# Mutating a minibinder against a Lachnospiraceae DUF6673 protein

A leucine lies at the heart of the binding site on the target, a DUF6673 domain-containing protein from Lachnospiraceae. It belongs to a hydrophobic helical surface bordered by acidic residues. The starting design is a 70-residue minibinder.

Target: MKVKLLGVTLNMNVEELANPDIAKKYEDGIARALIEIVDAGEETVGSEGIRKQCQAVIDTFEDMFGEEDTKKVLGERTNIFRCLDAFDEYVSLYSDVVTPAINERAEKYRRARLNER

Starting design: SLFMLDFLVYMLKTSSPGIVKKIVKELISGLIHKLNEEDVEEIIEALEENGNKDSKKHVKEIREKFKEKQ

Predicted structure:
Amino acid sequence: MKVKLLGVTLNMNVEELANPDIAKKYEDGIARALIEIVDAGEETVGSEGIRKQCQAVIDTFEDMFGEEDTKKVLGERTNIFRCLDAFDEYVSLYSDVVTPAINERAEKYRRARLNER
Amino acid sequence: SLFMLDFLVYMLKTSSPGIVKKIVKELISGLIHKLNEEDVEEIIEALEENGNKDSKKHVKEIREKFKEKQ
């Protein structure tokens, strides 16, 4: 199953987030981007702050998905609302997809142990 | 900026324990030096509302770091 953000299908399988190196990159990138977004909001120049906030999301997505897929999700023109909406969806990705897949596998193991009795 | 604090608060309330831990680490390393007492109390409230097993530890770390800048 491919990652989908804002209705755009990306060239990454969701199961790759079960890889510990990719999961670390995912978590570290979210935390850094979020703090950068908040820190940029303290800029007194509105357009510069917005640009930095968008760039934080762009950089995080490019690191994970590459430049082409990032442009498909976020668009040719930088838009802060689209960036924040995409980021919110991205943060939810693990809990929406990976956690259920882990729980399904734990359920399989629990059933196997019960049948051993 | 206040609206961006609301975004941080929202993320702290809703994110998994692993993400919350990383957010707290990044917050303590930099952003906390720019926060006032009211901002810090909102962040603490968000962590307590999330209520994951590490929330009390995170609250303690944030309170200690904030006091250092006083």

That leucine, target Leu34, meets Phe7, Leu8 and Met11 from the binder's first helix and Ile23 from its second. All structures and outcomes here are computed, from models assessed at the interface, rather than measured. Each mutant is built on and compared with the working design, the best so far.

## Phe3 to Tyr

Binder Phe3, in the first helix, has no stable contact with the target. With Tyr there, the mutant is a better predicted binder and becomes the working design. Tyr3 rests against target Glu42, and its hydroxyl may suit this polar edge.

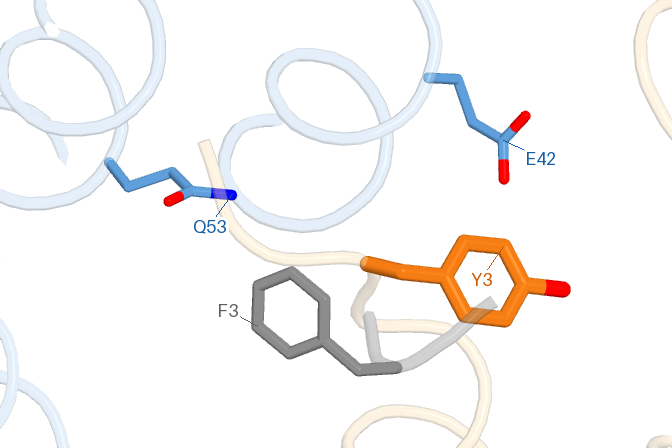
Phe3 to Tyr beside target Glu42 and Gln53, with the old side chain gray, the new one orange and target residues blue. These views use one predicted model apiece and draw its polar contacts as dashes; the description keeps to bonds found in a majority of the models.

## Leu2 to Ser

Binder Leu2, just before the first helix, hydrogen-bonds through its backbone to target Gln53. The Ser mutant underperforms in silico and is dropped. Ser2 bonds to target Glu42 instead, Tyr3 loses that residue, and binder Met4 trades target Leu84 for Gln53. The new bond may displace the helix tip.

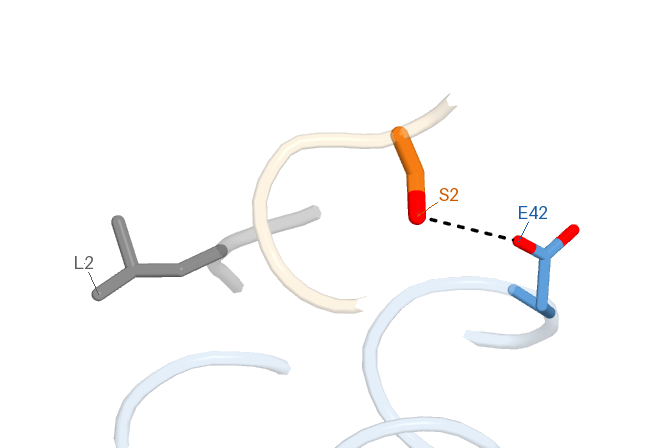
Leu2 to Ser near target Glu42, with the old binder overlaid on the new pose.

## Glu26 to Met

In the second helix, binder Glu26 lies against target Ala31, Arg32 and Ile35. Met makes a poorer predicted binder, so Glu stays. Met26 touches the same residues, while binder Tyr3 loses target Glu42 and binder Lys22 gains packing against target Asp28. These contacts offer no clear explanation.

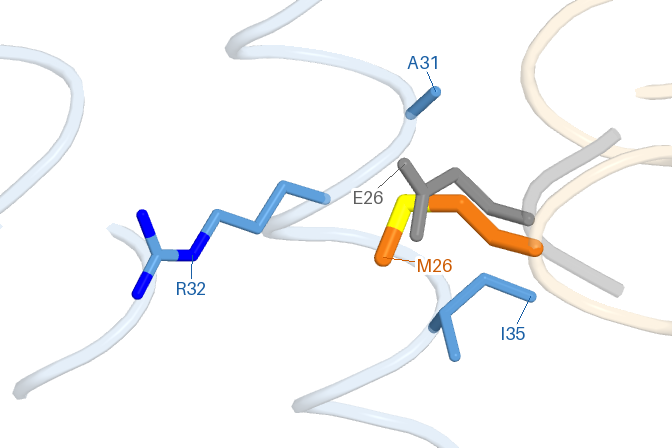
Glu26 to Met with target Ala31, Arg32 and Ile35.

## Gly18 to Ser, Glu26 to Leu and Leu35 to Phe

In the binder's second helix, Gly18 grazes target Glu27, and Glu26 meets target Ala31, Arg32 and Ile35. Leu35, in the following loop, has no lasting contact. The triple mutant is a far poorer predicted binder and is discarded.

Ser18 hydrogen-bonds to Glu27, Leu26 lacks the Arg32 contact, and Phe35 brushes target Val38. Binder residues 2 to 4 also lose contacts, suggesting a shifted fit that cannot be assigned to any one mutation.

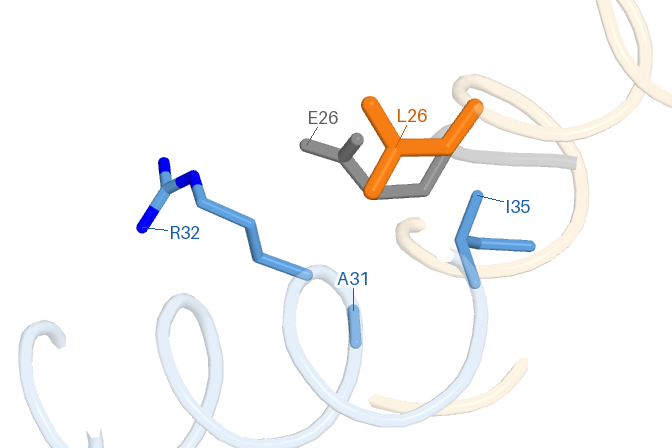
Glu26 to Leu with target Ala31, Arg32 and Ile35.

## Phe7 to Trp

Binder Phe7 sits among target Leu34, Leu84 and Phe87. The Trp mutant underperforms in silico, and Phe is retained. Trp7 exchanges Leu34 for target Asp88, while binder Tyr10 loses its hydrogen bond and packing with Asp88. The larger ring probably crowds out its neighbor.

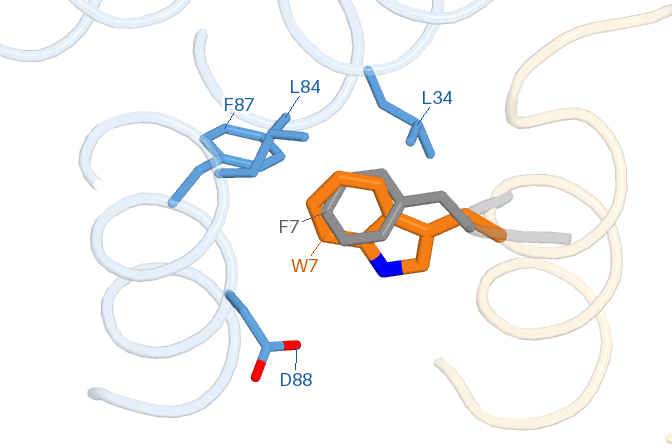
Phe7 to Trp among target Leu34, Leu84, Phe87 and Asp88.

## Lys22 to Ile

Binder Lys22, in the second helix, lies along target Glu27 and forms a salt bridge with target Asp28. Ile gives a far poorer predicted binder and is not kept. The mutant cannot be placed reliably on the target, so its contacts are unknown. Losing a positive charge beside these acids is a plausible cause.

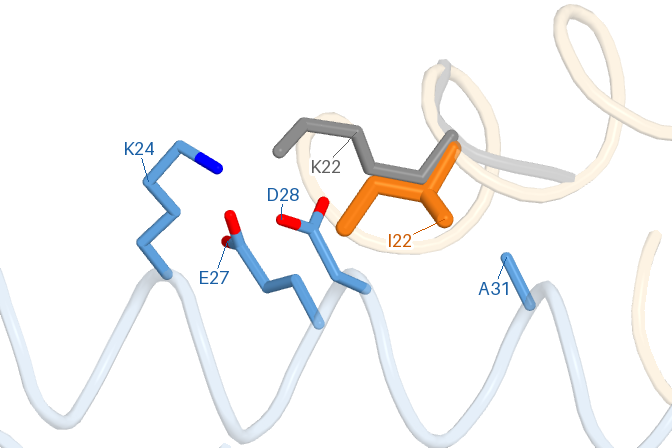
Lys22 to Ile, overlaid on the earlier design's pose, with target Lys24, Glu27, Asp28 and Ala31.

## Leu2 to Met

Binder Leu2 reaches target Gln53 through its backbone. The Met mutant performs about equally in silico, leaving the working design unchanged. Met2 makes no persistent contact, which suggests that the backbone bond is dispensable.

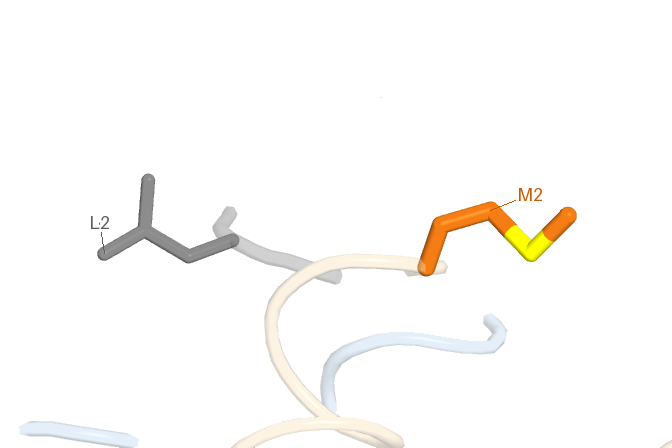
Leu2 to Met, with the old binder overlaid on the new pose and no target residue near enough to draw.

## Met11 to Ile, Gly18 to Ser and Ile44 to Ala

Binder Met11 touches target Leu34, Phe87, Asp88 and Val91. Binder Gly18 skims target Glu27, and Ile44, in the binder's third helix, has no stable target partner. This mutant outperforms the working design in silico, and all three mutations carry forward.

Ile11 keeps only Leu34 and Val91, Ser18 hydrogen-bonds to Glu27, and Ala44 remains uninvolved. The new bond or the more compact side chain at position 11 could help, but the contributions cannot be separated.

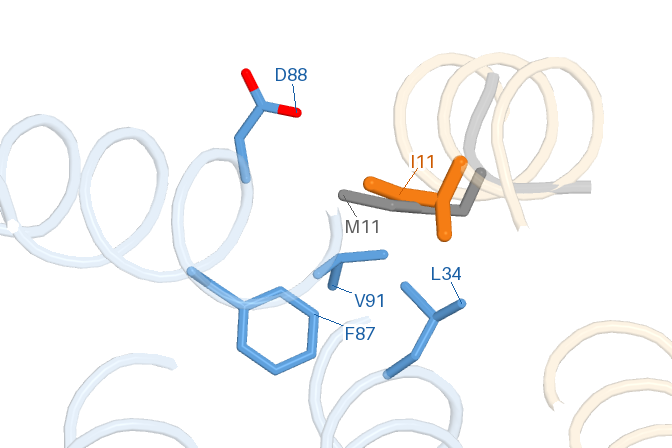
Met11 to Ile with target Leu34, Phe87, Asp88 and Val91.

## Lys34 to Glu

Binder Lys34, in the loop after the second helix, forms salt bridges with target Asp39 and Glu43. Reversing its charge yields a poorer predicted binder, which is set aside. Glu34 still touches Glu43, but its carboxylate lies near both acids, probably replacing attraction with repulsion.

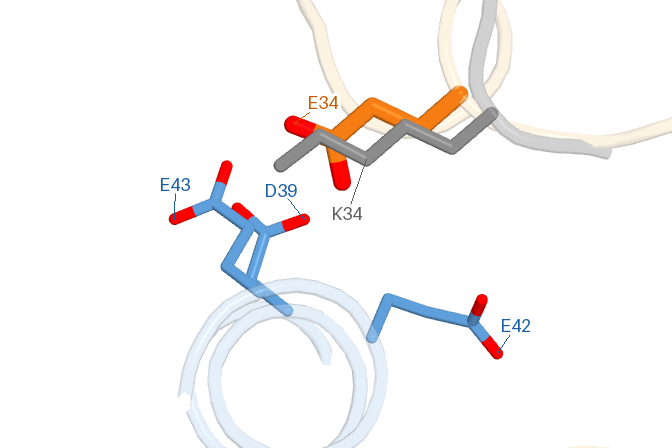
Lys34 to Glu beside target Asp39, Glu42 and Glu43.

## Met4 to Ala

Binder Met4, in the first helix, contacts target Ile37, Val38 and Leu84. The Ala mutant is a better predicted binder and takes over as the working design. Ala4 retains Ile37 and Val38, while binder Tyr3 now rests on target Leu84 and Gln53 and hydrogen-bonds to the latter. Shortening one side chain appears to make room for its neighbor.

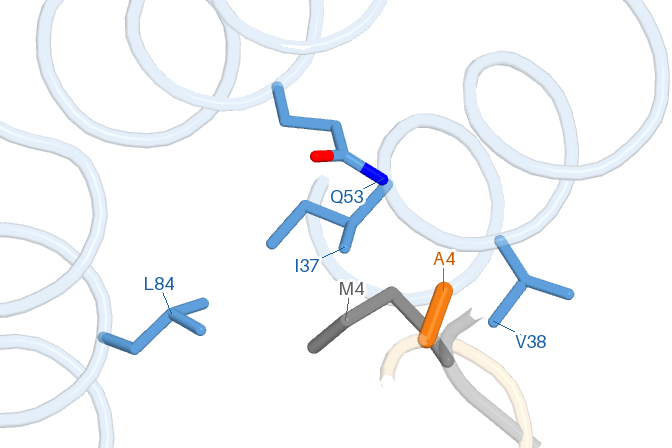
Met4 to Ala with target Ile37, Val38, Gln53 and Leu84.

## Tyr3 to Leu, Ser18 to Ala and Ile19 to Met

Binder Tyr3 engages target Gln53 and Leu84. In the binder's second helix, Ser18 bonds to target Glu27, and Ile19 touches target Glu27 and Ile30. The combination greatly underperforms in silico and is rejected.

Leu3 keeps only Leu84, Ala18 loses contact, and Met19 keeps the same partners as Ile. Removing both hydroxyls and their hydrogen bonds may be responsible, although no mutation is tested alone.

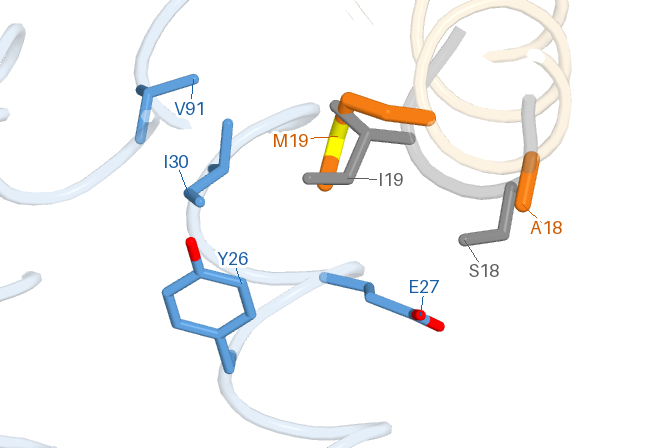
Ile19 to Met and Ser18 to Ala with target Tyr26, Glu27, Ile30 and Val91.

## Glu26 to Leu

Binder Glu26 still lies against target Ala31, Arg32 and Ile35. With Leu alone, the mutant outperforms the working design in silico and replaces it. Leu26 keeps those partners, and binder Leu35 now reaches target Glu42.

Leu may fit this largely nonpolar patch more snugly than charged Glu or flexible Met. The earlier mutant containing Leu26 differs at several other positions, showing how a combination can mislead about one of its members.

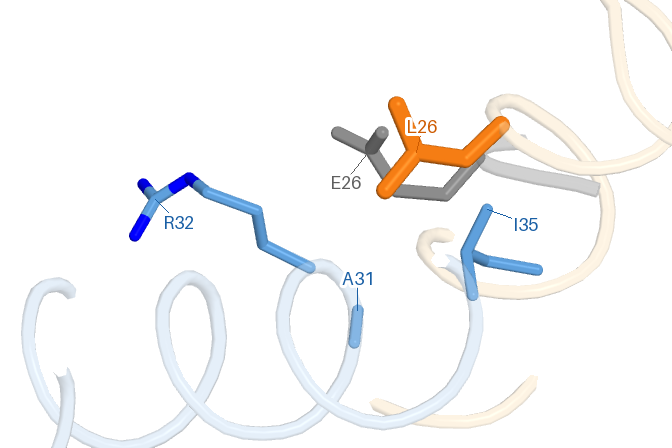
Glu26 to Leu against target Ala31, Arg32 and Ile35.

## Leu26 to Phe

Binder Leu26 covers target Ala31, Arg32 and Ile35. Phe produces a far poorer predicted binder, so Leu remains. The partners are unchanged and do not explain the decline, though a broad, rigid ring may fit badly here.

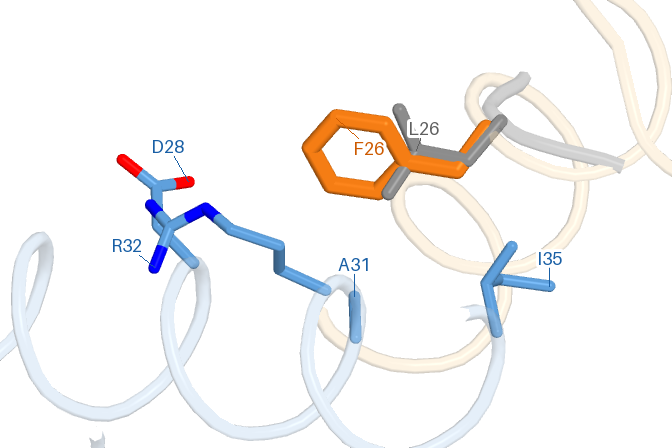
Leu26 to Phe with target Asp28, Ala31, Arg32 and Ile35.

## Lys34 to Met

Binder Lys34 pairs with target Asp39 and Glu43 and leans on target Glu42. In silico, the Met mutant underperforms and is not adopted. Met34 touches all three acids but cannot form salt bridges. Together with the Glu mutant, this suggests that the positive charge itself matters.

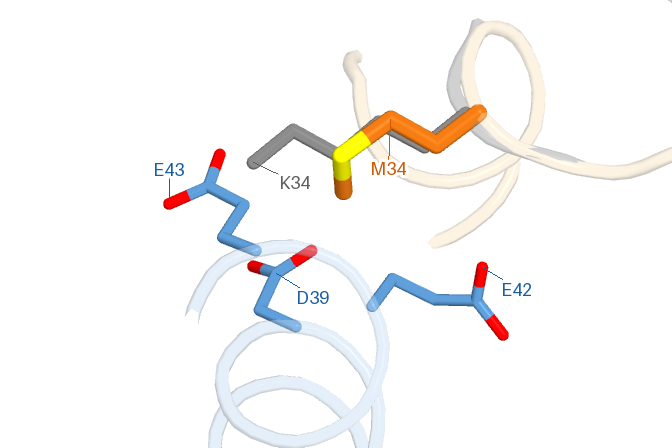
Lys34 to Met beside target Asp39, Glu42 and Glu43.

## Ile19 to His

Binder Ile19 nestles against target Glu27 and Ile30. The His mutant underperforms by a wide margin in silico, and Ile stays. His19 keeps Glu27 but leaves Ile30 for target Tyr26 and Val91, while binder Ala4 loses target Val38. The polar ring may suit this hydrophobic spot poorly and unsettle the wider fit.

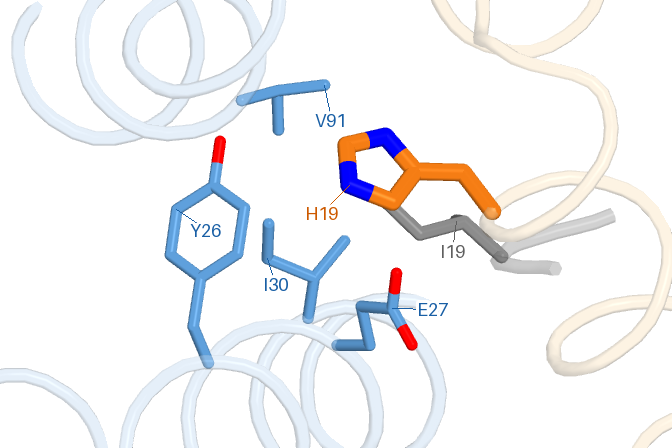
Ile19 to His with target Tyr26, Glu27, Ile30 and Val91.

## Asp39 to Ala

Binder Asp39, in the third helix, sits near the like charge of target Glu42. The Ala mutant is a comparable predicted binder, and the working design stands. Ala39 has no stable target contact, and any repulsion it relieves is probably minor.

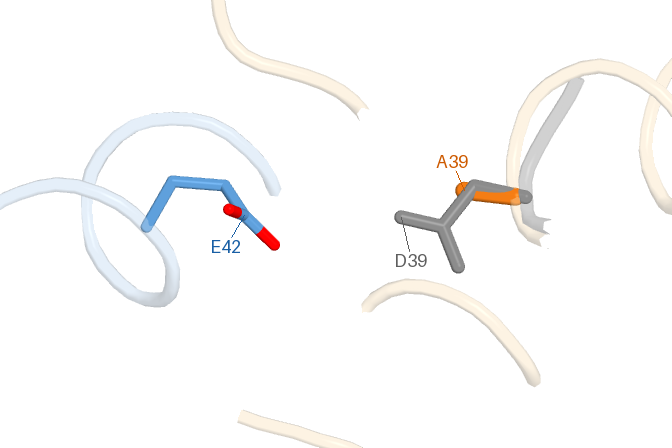
Binder Asp39 to Ala near target Glu42.

## The final design

The best design overall carries Phe3 to Tyr, Met4 to Ala, Met11 to Ile, Gly18 to Ser and Glu26 to Leu. It is a far better predicted binder than the start, with a confidently modelled interface.

Final design: SLYALDFLVYILKTSSPSIVKKIVKLLISGLIHKLNEEDVEEIAEALEENGNKDSKKHVKEIREKFKEKQ

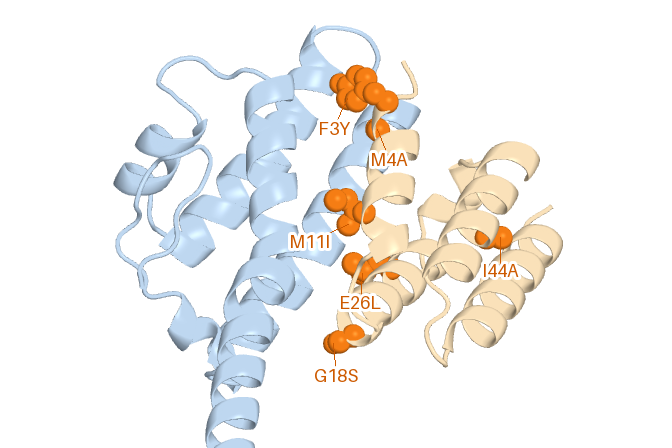
The final complex, with the target pale blue, the binder pale orange and side chains that differ from the start as orange spheres.

## What the target wants from a binder

The predictions favor a closely fitted hydrophobic center, with binder Phe7, Leu8, Ile11 and Ile23 around target Leu34, and binder Ile19 against target Ile30. Binder position 26 does best with Leu, and position 4 with a small side chain that apparently lets Tyr3 reach target Gln53 and Leu84.

At the acidic border, the models favor positive charge, with binder Lys22 facing target Glu27 and Asp28, and binder Lys34 facing target Asp39 and Glu43. Binder Tyr10 and Ser18 add hydrogen bonds to target Asp88 and Glu27, respectively, though neither is tested alone.

The predictions argue against removing either lysine, and against Ser at binder position 2, Trp at 7, His at 19, and Met or Phe at 26.